Mutations in a minibinder against ScpB

The starting design is an 82-residue helical minibinder directed at the SMC-Scp complex subunit ScpB from Hyphomicrobiales. Every structure and every effect on binding described here is computed, not measured.

Target sequence, possibly a single domain of the protein: MVLMAVAYFQPITRAELSKIFGKEVSRDTIASLRSAALIASRRRSPTPGAPYTYVTTRHFLAAFGMETLRDLLDIEALEDAGLLSRAAAQVEAIQAEAESEEE

Starting binder sequence: SNEAQKVIKEQAEEIIEFLKKIEKKIKDKELKKLLKKALKKYKNNPVKIFALGHIGWLVKKNPDDKEVIEGMKKVLKKLLAQ

Backbone model:
Amino acid sequence: MVLMAVAYFQPITRAELSKIFGKEVSRDTIASLRSAALIASRRRSPTPGAPYTYVTTRHFLAAFGMETLRDLLDIEALEDAGLLSRAAAQVEAIQAEAESEEE
Amino acid sequence: SNEAQKVIKEQAEEIIEFLKKIEKKIKDKELKKLLKKALKKYKNNPVKIFALGHIGWLVKKNPDDKEVIEGMKKVLKKLLAQ
């Protein structure tokens, strides 16, 4: 599930991922995804102690046979159903909550 | 590569378990049937399972929102038509 969450909600921190699932996301899970080159870490901020964010890689796109992330199968269907902005707002609320709670 | 495909398959299996739990909690009979059908049809298709996982998460976050429920039925019908 973690790889799915990174693909749809990137850029995302480990703390934000834990809030999405309602439980701690293990470091071993993140390490496995990074070792397979499916995700990469990026700094959101140069501030010392700022958490890394995770994003999918070109290798992820190749493994799924996709040219871009817009090729994820439900994105167009969500837009047609008028739900894309609500899905985005849900993730933004989780990210805002995670920042204020210091994860 | 075999390593990436092994990890993707493991991730898809976790999503399948999550979807089974979500399906049991769905009150809307048509949405429940559509999710059940999609899960059975696509259990061996990681790309489709990832999309179903995203749909399942949105349903879990909005379990009584009629607009979300009706919209997700439309999304599932579109995915099943592929």

The binder sits on the target with three helices. Helix 1 lies against the target's N-terminal residues, Leu38 and Phe64. Helix 3 covers a hydrophobic stretch that includes target Met4, Tyr8, Phe9 and Ile20. Helix 4 runs along the target from Ala77 to Arg86. Each variant is made from, and compared with, the best design so far, called the template.

1. When introduced together, Ala51Val, His54Phe and Met72Ala improve predicted binding. Binder Phe54 keeps the histidine's contacts with target Tyr8 and Phe9 and also reaches Leu78, Leu83, Leu84 and Ala87. Val51 now rests against target Asp74, while Ala72 largely gives up the methionine's contact with target Leu83. A nonpolar ring plausibly suits this leucine-rich patch, although the gain belongs to the set as a whole. All three mutations enter the template.

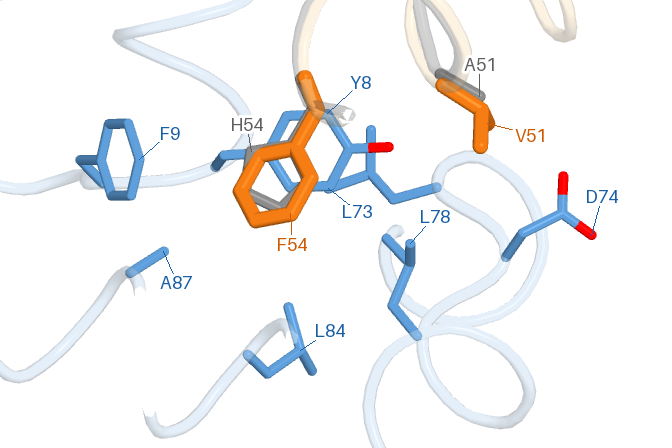
His54Phe and Ala51Val, with old side chains in gray, new ones in orange and target residues, including Tyr8, Phe9, Asp74 and Leu78, in blue. Each close-up shows one of several predicted models, with close polar atoms joined by dashes; the text counts only contacts that most of the models share.

2. Binding after Val47Phe, Leu58Met and Gly71Tyr is predicted to deteriorate. In helix 3, Phe47 adds target Met66 and Asp71 to the valine's partners, and Met58 keeps those of the leucine. In helix 4, Tyr71 fills the space beside target Ala81 to Arg86. Binder Trp57 and Val68 lose their contacts with target Ala87 and Arg86, respectively, so the added bulk may unsettle existing packing. The template stays.

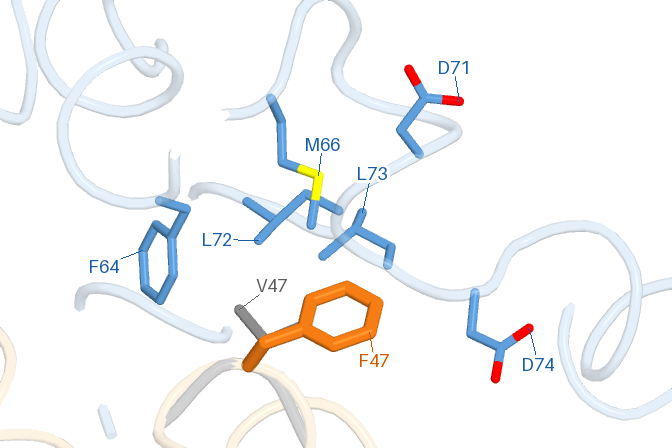
Val47Phe beside target Phe64, Met66, Asp71 and Leu72.

3. If Glu3Met, Glu14Tyr and Phe18Met are introduced into helix 1, binding is expected to weaken. Met3 cannot make the glutamate's hydrogen bond to target Ser35. Tyr14 loses the bond to the backbone of target Met1 and only grazes that residue, while Met18 still lies against it. The lost polar contacts are a likely cause, and the mutations are dropped.

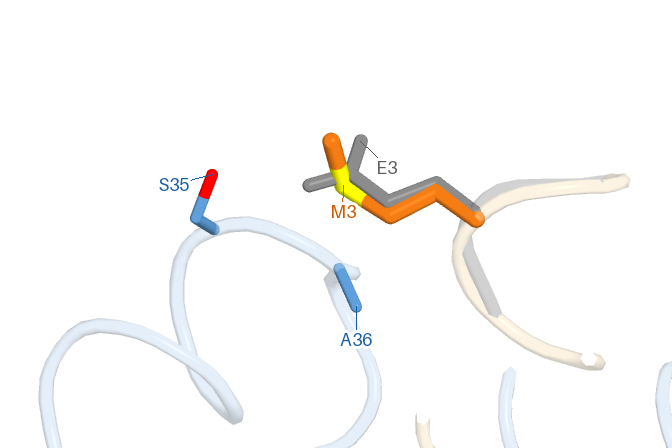
Glu3Met next to target Ser35 and Ala36.

4. Introduced together, Val51Gly, Phe54Tyr and Lys78Glu impair modelled binding. Binder Gly51 has no side chain to rest on target Asp74, and glycine tends to destabilize a helix. Tyr54 keeps most of the ring's contacts and hydrogen-bonds to the backbone of target Leu83. Glu78 hardly meets the target but brings negative charge near its Asp80. Any of these may contribute, and none is kept.

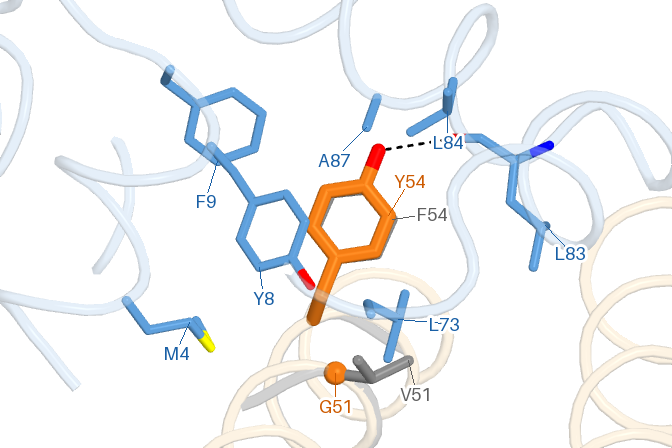
Phe54Tyr and Val51Gly among target Tyr8, Phe9, Leu73 and Leu83.

5. Predicted binding after Ala72Arg deteriorates sharply. Like the alanine, this helix 4 arginine only brushes target Leu83. However, binder Phe54 loses target Leu83 and Leu84, and Trp57 loses target Ala87. A long, charged side chain here probably disturbs the neighboring hydrophobic packing. Ala72 stays.

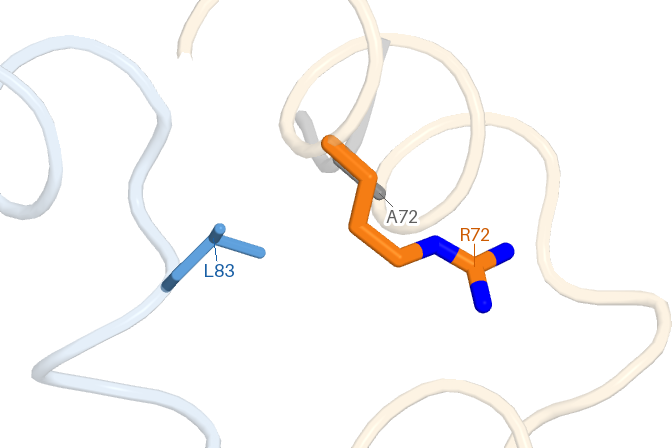
Ala72Arg near target Leu83.

6. If Ile15Phe is introduced, binding is predicted to become much weaker. Both side chains contact target Met1 and Met4 from helix 1, so the ring finds no new partner, and binder Phe50 loses target Phe64. Crowding is a reasonable inference, though these small changes hardly account for so large a drop. Ile15 stays.

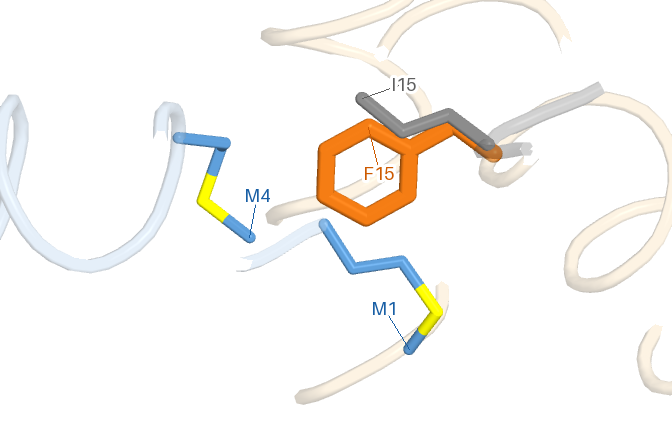
Ile15Phe against target Met1 and Met4.

7. When introduced into the template, Glu14Phe, Phe54Val and Leu58Gln severely impair predicted binding. Binder Phe14 loses the hydrogen bond to target Met1. Val54 still reaches target Tyr8 and Leu78 but no longer Phe9, Leu83, Leu84 or Ala87. Gln58 trades packing on target Arg86 for a hydrogen bond to Gln90, which binder Asn62 no longer makes. An underfilled hydrophobic patch is a likely part of the loss, and the variant is set aside.

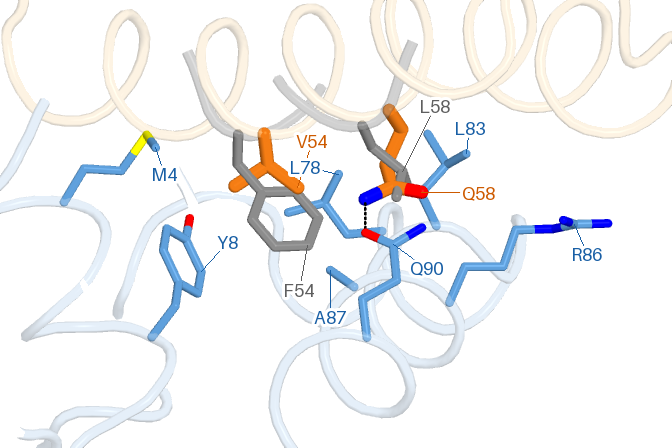
Phe54Val and Leu58Gln facing target Tyr8, Leu78, Leu83, Ala87 and Gln90.

8. Binding after Gln11Tyr is computed to fall steeply. In the template, this helix 1 glutamine hydrogen-bonds to the backbone of target Met1, Val2 and Leu3, and lies against Leu3 and Leu33. Tyrosine touches target Leu3 and Met4 but makes none of those bonds. The backbone at the start of this target helix appears to need a well-placed polar partner. Gln11 stays.

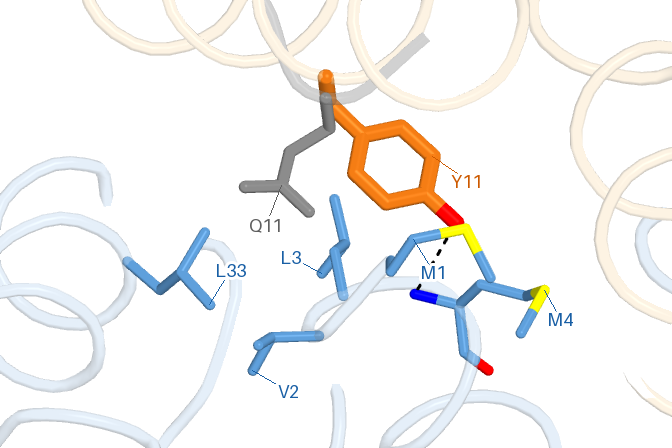
Gln11Tyr at target Met1, Val2, Leu3 and Met4.

9. If Val68Ile is introduced, binding is expected to improve. The helix 4 isoleucine rests on target Arg86, as the valine does, and its extra carbon may fit the arginine's aliphatic stem better. Binder Glu67 regains a salt bridge to that arginine. Farther away, binder Ile8 gains target Ala63 and Lys78 gains target Ala77, while Lys48 loses a salt bridge to target Asp74. Ile68 joins the template.

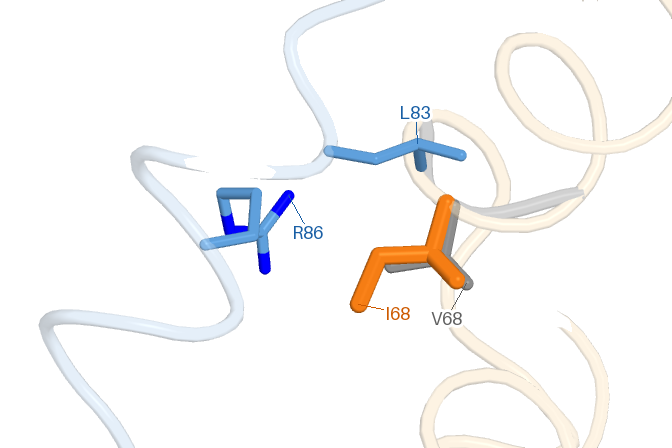
Val68Ile beside target Leu83 and Arg86.

10. When introduced alone, Phe54Met impairs predicted binding. The methionine keeps target Tyr8 and Phe9 but lets go of Leu78, Leu84 and Ala87. Hydrophobicity by itself seems insufficient at this helix 3 position, where the phenyl ring spans both sides of the patch. Phe54 stays.

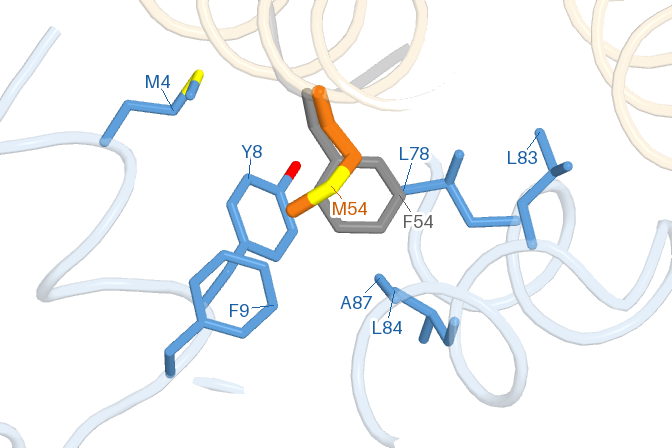
Phe54Met among target Tyr8, Phe9, Leu78, Leu84 and Ala87.

11. Predicted binding after Ala4Gln, Gly53Arg and Phe54Gln deteriorates greatly. No reliable placement on the target emerges, so the new contacts cannot be read. In the template, binder Ala4 sits on target Leu38, Gly53 lies near target Met4 and Phe54 fills the hydrophobic patch. Polar or charged side chains presumably clash with these nonpolar surroundings, and the template is unchanged.

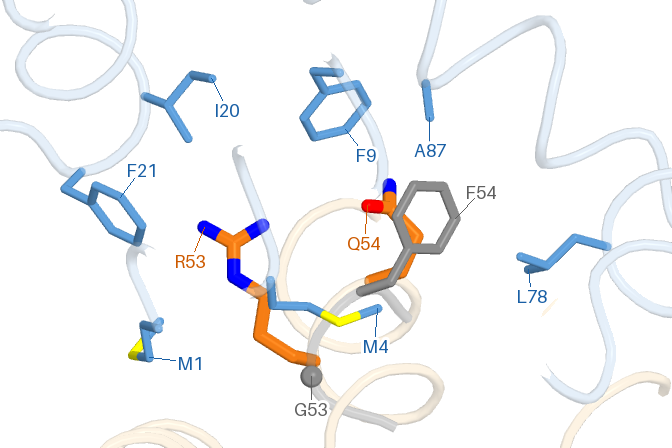
Phe54Gln and Gly53Arg with target Met4, Phe9, Ile20 and Leu78.

12. If Lys48Ala, Val51Leu and Lys78Arg are introduced, binding is predicted to weaken substantially. Binder Ala48 loses the lysine's light contact with target Asp74, and Leu51 moves from that aspartate to target Leu78. Arg78 forms salt bridges with target Asp74 and Asp80, yet these do not rescue the set. The contacts leave the size of the loss unexplained, and nothing is carried forward.

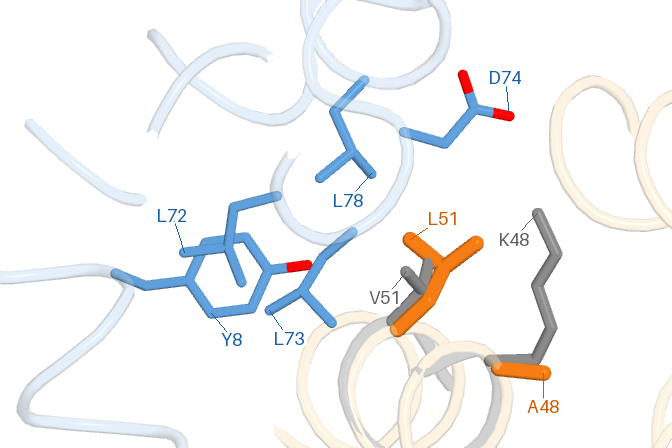
Val51Leu and Lys48Ala near target Leu73, Asp74 and Leu78.

13. Introduced on its own, Val51Asp strongly impairs modelled binding. The aspartate hydrogen-bonds to target Tyr8 and touches Leu73, but leaves the valine's place against Asp74. Partly burying a negative charge near another carboxylate probably costs more than the new bond returns. Val51 stays.

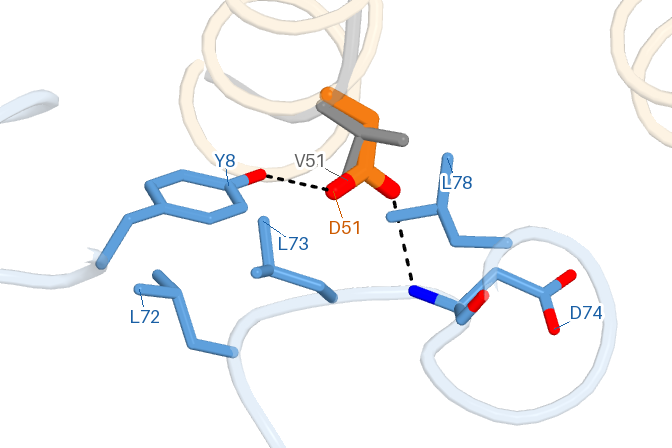
Val51Asp near target Tyr8, Leu73 and Asp74.

14. Binding after Ile8Val is predicted to deteriorate. The shorter helix 1 side chain keeps target Leu38 and Phe64 but no longer reaches Ala63. That contact comes and goes in other variants too, so looser filling of the site as a whole may be the better explanation. Ile8 stays.

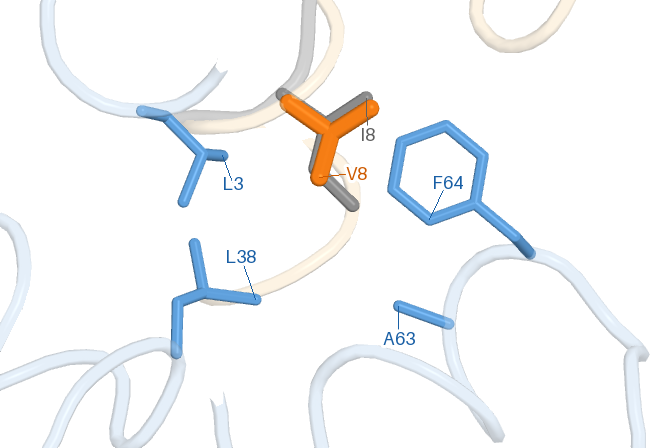
Ile8Val among target Leu3, Leu38, Ala63 and Phe64.

15. If Val7Tyr, Leu58Phe and Gly71Tyr are introduced, binding is expected to weaken markedly. Each ring adds contact: binder Tyr7 with target Ser32, Phe58 with target Gln90, and Tyr71 with target Ala81 and Leu83. Meanwhile, binder Glu3 loses its hydrogen bond to target Ser35 and Lys74 comes off target Ala81. Both variants containing Tyr71 fare worse than their templates, but neither isolates it. The set is dropped.

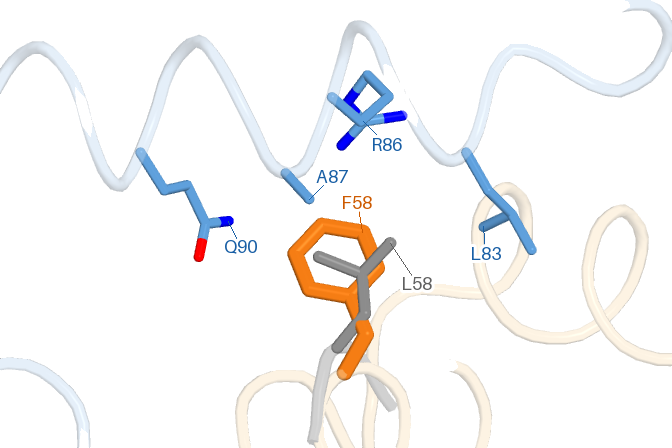
Leu58Phe against target Leu83, Arg86, Ala87 and Gln90.

16. When introduced alone, Lys48Val greatly impairs predicted binding. The helix 3 lysine only skirts target Asp74 in this template, and the valine makes no lasting target contact. Binder Val51 also comes off that aspartate. Losing a positive charge near it, or placing a beta-branched residue in the helix, may matter, but the contacts explain little of the drop. Lys48 stays.

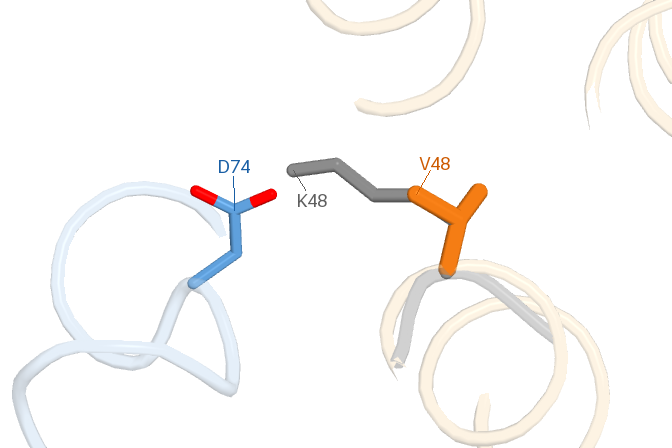
Lys48Val near target Asp74.

17. Computed binding after Lys48Phe, Phe50Ile and Leu79Val deteriorates. Binder Phe48 finds no stable partner, and Val79, like the leucine, is barely in reach of target Asp74. Ile50 keeps target Met4 and Phe64 but loses Leu3 and Phe60, suggesting an underfilled site. The penalty is milder than for Lys48Val alone, so the lost charge is probably not the whole story at position 48. The template is retained.

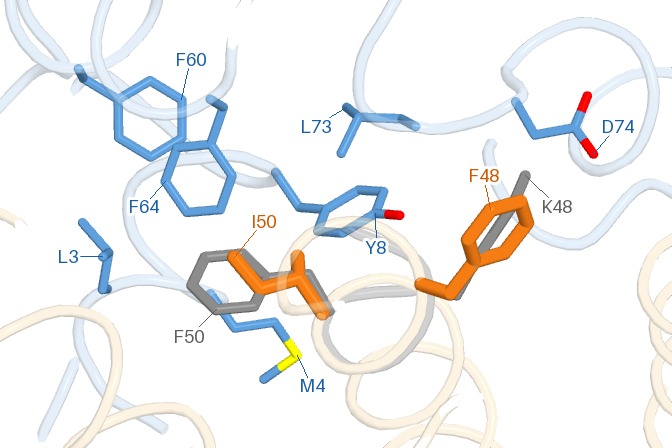
Phe50Ile and Lys48Phe with target Leu3, Met4, Phe60, Phe64 and Asp74.

18. If Gln11Asn is introduced, binding is predicted to weaken. The shorter amide still hydrogen-bonds to the backbone of target Met1 and Leu3, but misses the bond to Val2 and the packing on Leu33. The loss is smaller than with tyrosine, consistent with this position needing both an amide and the reach of glutamine. Gln11 stays.

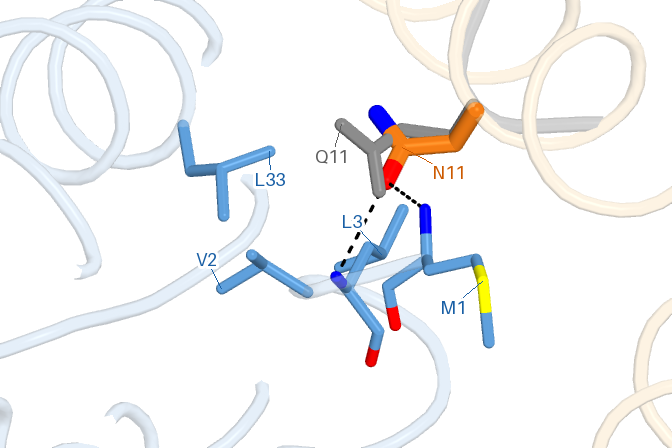
Gln11Asn at target Met1, Val2, Leu3 and Leu33.

The best design overall is variant 9, which carries Ala51Val, His54Phe, Val68Ile and Met72Ala. It is predicted to bind far better than the starting design, and its interface is modelled with confidence.

Final binder sequence: SNEAQKVIKEQAEEIIEFLKKIEKKIKDKELKKLLKKALKKYKNNPVKIFVLGFIGWLVKKNPDDKEIIEGAKKVLKKLLAQ

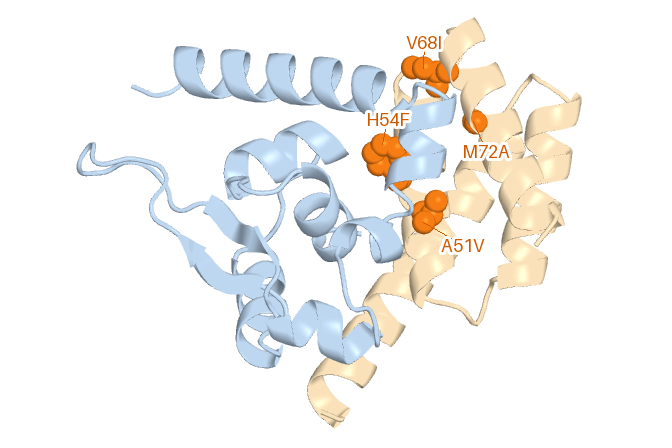
The final complex, with the target in pale blue, the binder in pale orange and the side chains that differ from the start as orange spheres.

On this target, the predictions favor closely fitted hydrophobic side chains supported by precise polar contacts. Binder helix 1 does best with glutamine at 11 to meet the target's N-terminal backbone, and isoleucines at 8 and 15 against target Leu38 and Phe64, and Met1 and Met4, respectively. Helix 3 does best with phenylalanine at 54, spanning from target Tyr8 and Phe9 to Leu78, Leu84 and Ala87, and with Val51 and Lys48 near target Asp74. Helix 4 benefits from isoleucine at 68 against target Arg86. Binder Glu3, Glu14, Phe50 and Leu58 also look worth keeping, although they are changed only in combinations, and Trp57 contacts target Phe9 and Ile20 but is never varied.

The predictions argue against aromatic rings at binder positions 11 and 15, shorter side chains at 8 and 11, valine at 48, aspartate at 51, methionine at 54 and arginine at 72. Extra bulk or new salt bridges are not enough to improve predicted binding, and appear least useful where they displace contacts that already fit.